# Swapping side chains on a minibinder for METEAL_19540

The target is the bacterial UPF0251 protein METEAL_19540: MPRRPCCKRVEELPGVRYFKPRGVPLADLEEVSLAFEELEALRLAHQEGLYQQEAAERMGVSRATFGRVLDAAHRKITRALVGGLALRIEGGAYTLE

The starting binder has 63 residues: QNLSAGLSPSERLESLIRGTLFVEERRRLRRENGGLSPELIREARERAERMLEEVKRRFEVIQ

Structure prediction before any mutation:
Amino acid sequence: MPRRPCCKRVEELPGVRYFKPRGVPLADLEEVSLAFEELEALRLAHQEGLYQQEAAERMGVSRATFGRVLDAAHRKITRALVGGLALRIEGGAYTLE
Amino acid sequence: QNLSAGLSPSERLESLIRGTLFVEERRRLRRENGGLSPELIREARERAERMLEEVKRRFEVIQ
């Protein structure tokens, strides 16, 4: 069932591709993929310090959608850090603006 | 003016990780205590900073 396809606005792409445990080759690590819109939600919330309503407007999504994207991002970061996994920043449904 | 100016890619990621850890520690303390207080919020921030220092020792950025 289609629910919404809409691309989310992202203002910057990252210069960082991977964040991983020291001393373990990438080939030996399980990866968590963080979508570009998930990184953008983190940037707006934590780097720019925007409230969810304003951040959602910047991304062209509802406040509820922003909250879900941000929650997913937090879970992925936490999973990677606790589990000692690589974090790969890639993909997603976004428009670069 | 100088918020993001001059920040390296790894420093920007560090900021995002700090925010994530703070949110997660607030959630944990809220669950454990049935709510939050100013003291618990301060504790969450302190825990997040200690955890961030550990993350910086254990993890690295690859470009």

The binder's first helix lies across target Phe19, Leu39, Leu42, His74 and Ile77. Its second helix leads into a short strand that pairs with the target backbone from Tyr18 to Arg22. All structures and outcomes here are computed predictions, untested by experiment.

## I17V and Q63S

Do I17V and Q63S make this a better binder?

Prediction: No, it is about the same, so the starting design stays.

Shortened to valine, binder residue 17 in the first helix trades target Phe19 for Leu81. At the binder's tail, Ser63 gains a backbone hydrogen bond to target Arg17. Together these changes bring no net benefit.

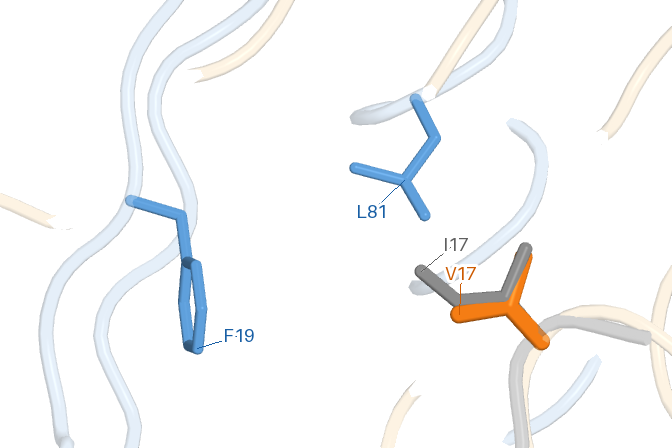
I17V beside target Phe19 and Leu81, with the old side chain gray, the new one orange and target residues blue. Throughout, dashed lines are the polar contacts of just the one model drawn; only those that persist from model to model count as bonds in the text.

## R57S and E60R

Do R57S and E60R leave binding better or worse?

Prediction: Far worse.

Binder Arg57 had a backbone hydrogen bond to target Arg22, and Glu60 formed salt bridges with target Lys20 and Arg22. The variant cannot be placed reliably, so its contacts are unknown. Arginine at 60 plausibly repels those positive residues, though neither swap is tested alone.

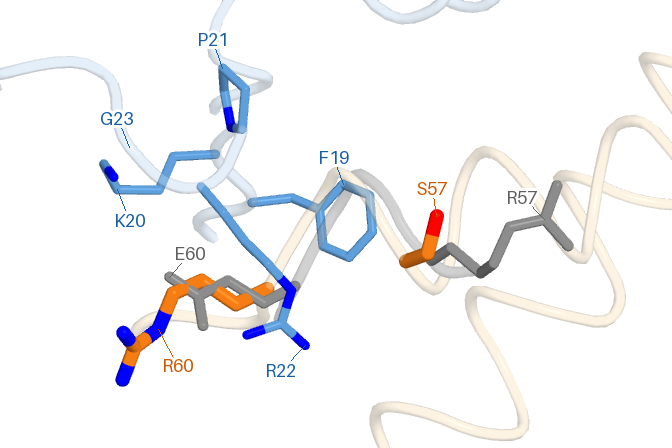
R57S and E60R near target Lys20, Pro21 and Arg22.

## G19L

How does affinity change with G19L?

Prediction: It falls sharply.

Gly19, in the binder's first helix, only grazes target His46. Leucine rests against it, and binder Glu24 gains a hydrogen bond to target His74. These added contacts do not explain the loss, a reminder that touching more need not mean fitting better.

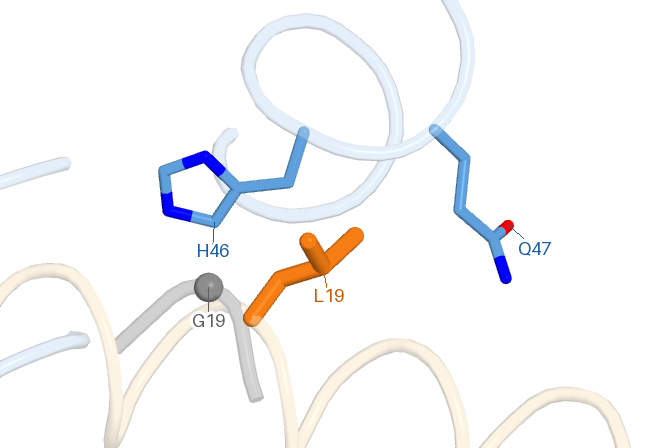
G19L beside target His46 and Gln47.

## R12K and L13F

Do R12K and L13F improve the binder?

Prediction: Yes, and both are carried forward.

In the binder's first helix, Lys12 gives up arginine's salt bridge to target Glu12. Where Leu13 met only target Phe19, phenylalanine also reaches target Val16, Leu39 and Ile89. The ring probably fills this hydrophobic patch better, although the two swaps share the credit.

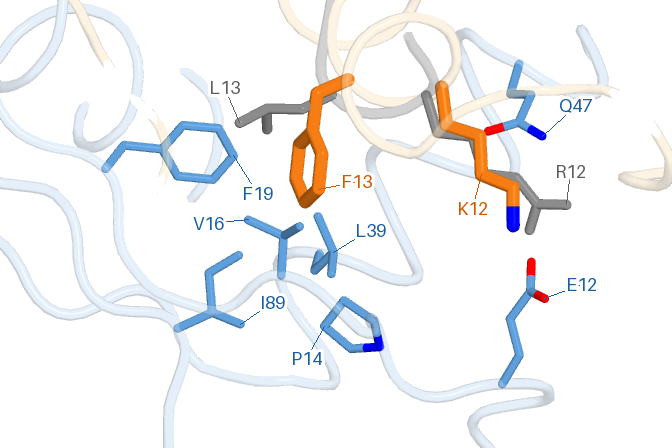
R12K and L13F among target Glu12, Val16, Phe19, Leu39 and Ile89.

## F13L and M51E

With F13L and M51E, is binding better or worse than in the best design so far?

Prediction: Much worse.

Binder Leu13 again touches only target Phe19. In the second helix, Met51 lay against target Val82, whereas glutamate finds no lasting partner. Both swaps remove hydrophobic contact, so either could be responsible.

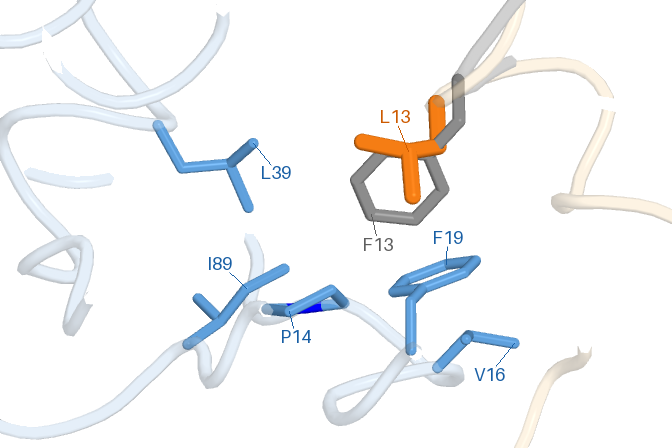
F13L facing target Val16, Phe19, Leu39 and Ile89.

## S10A

What happens to affinity with S10A?

Prediction: It rises, making this the best design so far.

Ser10, in the binder's first helix, had no stable contact, and alanine just brushes target Val16. Binder Ile17 moves from target Leu81 to Phe19 and Ile77, while binder Val55 regains target Phe19. Alanine favors helices, so it may help indirectly by settling this one.

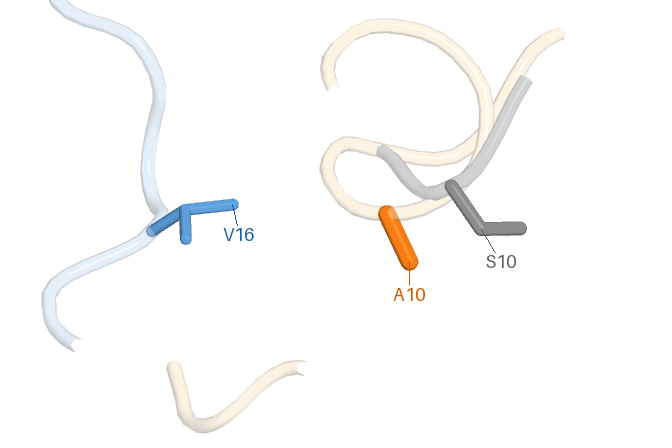
S10A next to target Val16.

## P9R and R26M

Do P9R and R26M make a better binder?

Prediction: No, a worse one.

Near the start of the first helix, binder Pro9 sat against target Gly15, and arginine meets target Val16 instead. Binder Ile17 and Val55 lose target Phe19, while binder position 26 holds no regular contact either way. Losing the rigid proline may unsettle the helix, but R26M could also contribute.

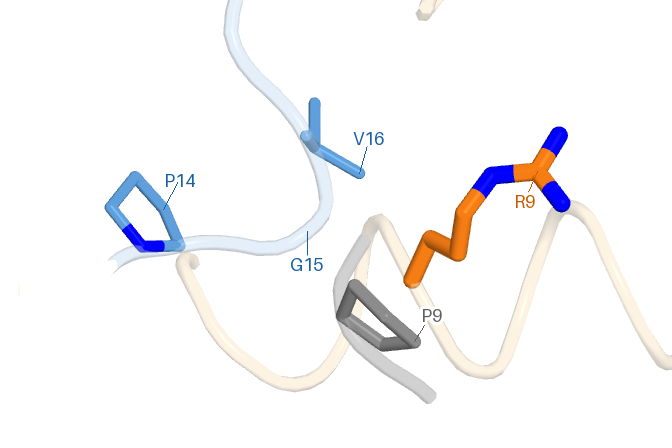
P9R beside target Pro14, Gly15 and Val16.

## S4R and E24L

Do S4R and E24L strengthen or weaken binding?

Prediction: They strengthen it, and both are kept.

Binder loop residue 4 loses its faint contact with target Gln47. In the first helix, Glu24 skimmed target His74 and Thr78, and leucine skims only Thr78. The contacts leave this gain unexplained.

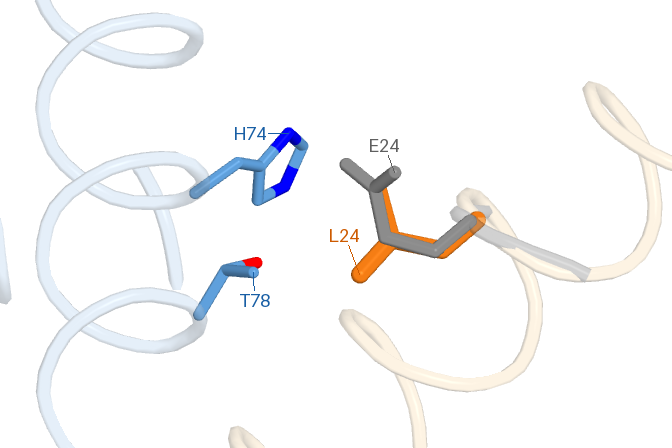
E24L near target His74 and Thr78.

## P9F

How does affinity respond to P9F?

Prediction: It falls.

Binder residue 9 leaves target Gly15 for Phe19, while binder Ile17 and Val55 both lose their hold on that ring. As arginine also featured in a poorer variant, compact proline may suit this position better than a large side chain.

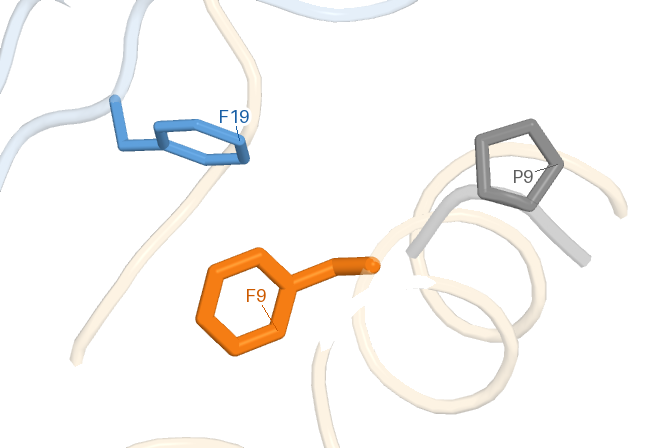
P9F near target Phe19, with the old binder laid onto the new pose.

## F13L and E14L

Is the binder better with F13L and E14L?

Prediction: No, it is about the same, and neither swap is kept.

Binder Leu13 holds target Phe19 and Ile89 but loses Val16 and Leu39. Its neighbor at 14, uninvolved as glutamate, now presses on target Phe19. That new hydrophobic contact may offset the missing ring.

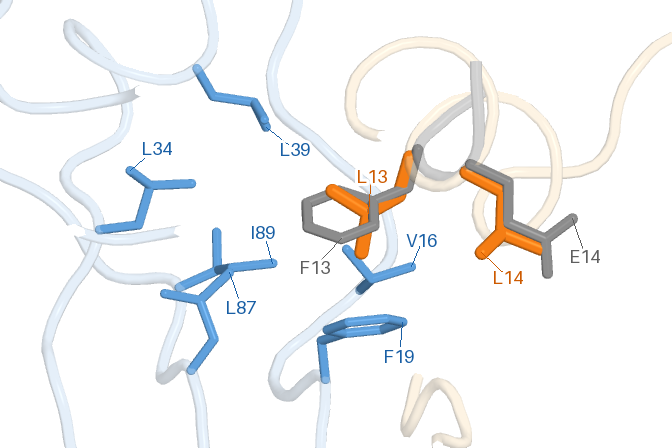
F13L and E14L among target Val16, Phe19, Leu39 and Ile89.

## R27K

Does R27K leave binding better or worse?

Prediction: Neither; it looks about equal, and Arg27 stays.

Arg27, in the binder's first helix, forms a salt bridge with target Asp71. Lysine keeps the charge but hardly reaches the aspartate, suggesting that a close bridge matters little here.

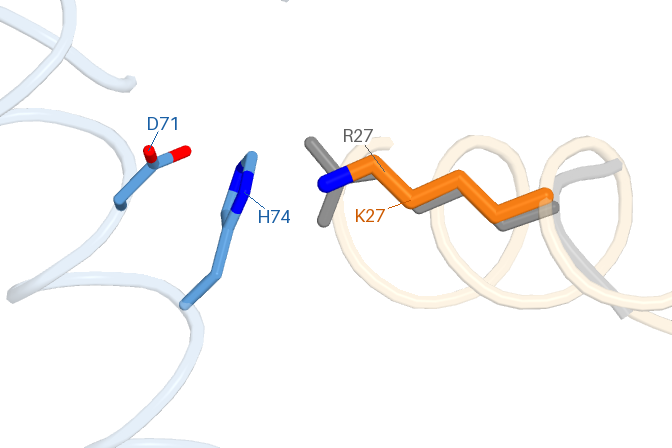
R27K beside target Asp71 and His74.

## F13L and E60V

What do F13L and E60V do to affinity?

Prediction: It drops steeply.

Binder Leu13 retains only target Phe19. On the binder's strand, Val60 preserves the backbone pairing but cannot form salt bridges with target Lys20 and Arg22. Together with the E60R variant, this suggests that the negative charge matters, though both results include a second swap.

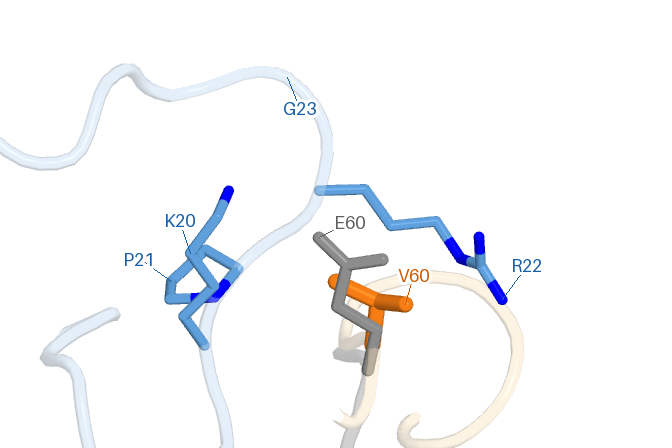
E60V against target Lys20, Pro21 and Arg22.

## N2D

Does N2D make this a better binder?

Prediction: No, it is essentially no different, and Asn2 stays.

Neither side chain at this binder loop position engages the target consistently. Binder Arg58 loses a hydrogen bond to the backbone of target Leu81, at no evident cost.

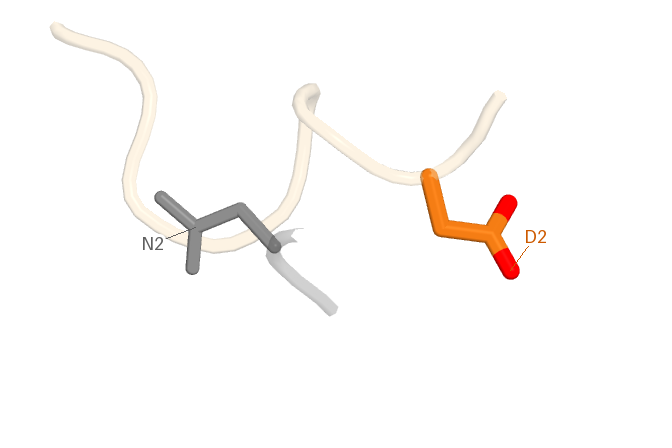
N2D, with the old binder laid onto the new pose and no target residue close enough to draw.

## F13Y and I62Q

Is binding better or worse with F13Y and I62Q?

Prediction: Far worse.

Binder Tyr13 keeps target Val16 and Phe19 but loses Leu39 and Ile89, perhaps because its hydroxyl suits that oily patch poorly. On the strand, Gln62 still lies against target Tyr18 and Lys20 but loses the backbone hydrogen bond to Arg17. Either swap may do the damage.

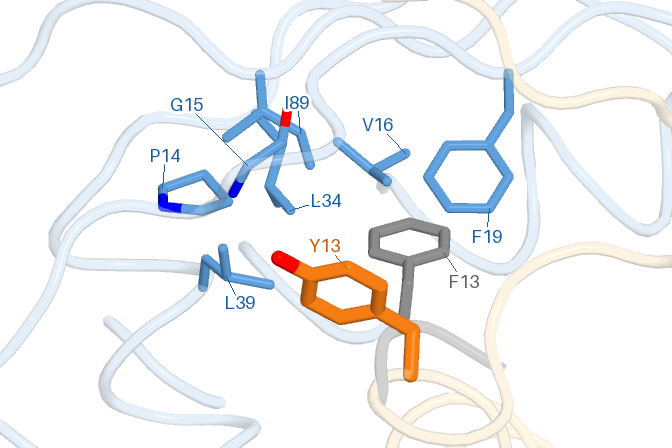
F13Y among target Val16, Phe19, Leu39 and Ile89.

## F59M and I62W

How does affinity change with F59M and I62W?

Prediction: It falls a long way.

Binder Phe59 nestled among target Phe19, Lys20, Pro21, Ala80 and Leu81, and methionine maintains none of this. Binder Trp62 loses isoleucine's backbone bonds to target Arg17 and Tyr18 and only grazes Lys20. The strand appears to come loose, whether from the lost ring, the added bulk or both.

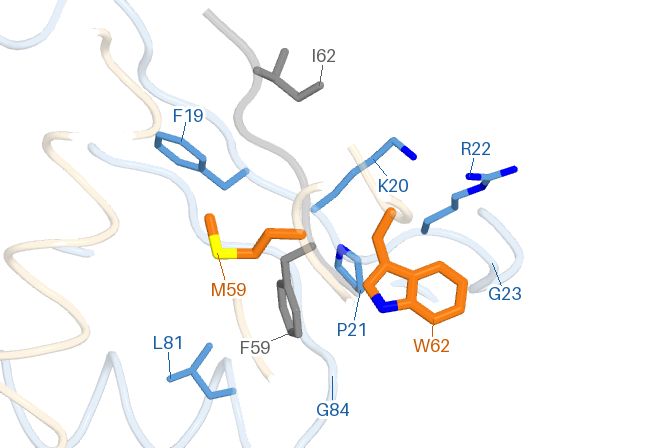
F59M and I62W near target Phe19, Lys20, Pro21 and Leu81.

## V23A

Does V23A improve the binder?

Prediction: No, it fares about the same, and Val23 stays.

Val23, in the binder's first helix, leans on target His74, while alanine only brushes target His46 and His74. That packing seems dispensable.

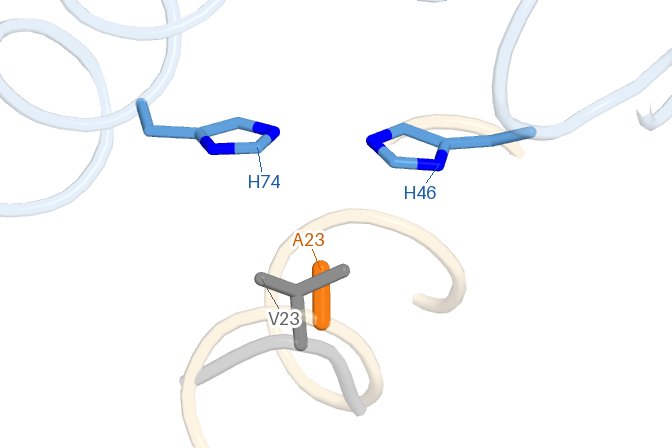
V23A near target His46 and His74.

## What this target wants

The best design overall carries S4R, S10A, R12K, L13F and E24L, and is predicted to bind far better than the start, with a confidently modelled interface.

Its sequence is: QNLRAGLSPAEKFESLIRGTLFVLERRRLRRENGGLSPELIREARERAERMLEEVKRRFEVIQ

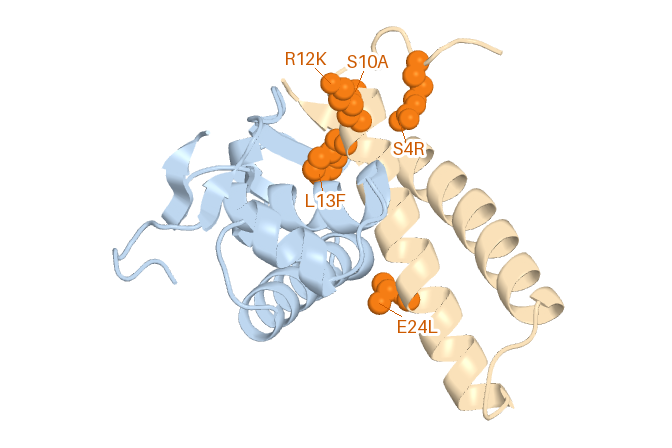
The final complex, with the target pale blue, the binder pale orange and side chains that differ from the start as orange spheres.

The predictions favor a hydrophobic face around target Phe19. Binder Phe13 reaches across to target Leu39 and Ile89, supported by binder Leu16, Ile17, Thr20 and Val55. Leucine at 13 keeps pace only in the variant that also has leucine at 14. Along this helix, proline at 9, alanine at 10 and glycine at 19 are preferred, while 23 tolerates alanine and 27 tolerates lysine.

They also favor a binder strand paired with the target backbone, carrying aromatic Phe59, acidic Glu60 opposite target Lys20 and Arg22, and branched, hydrophobic Ile62. These strand preferences are inferred from paired swaps. The changes to avoid are large side chains at binder positions 9 and 19 and, less certainly, a hydroxyl on the ring at 13, a charge at 51, or replacement of those strand residues.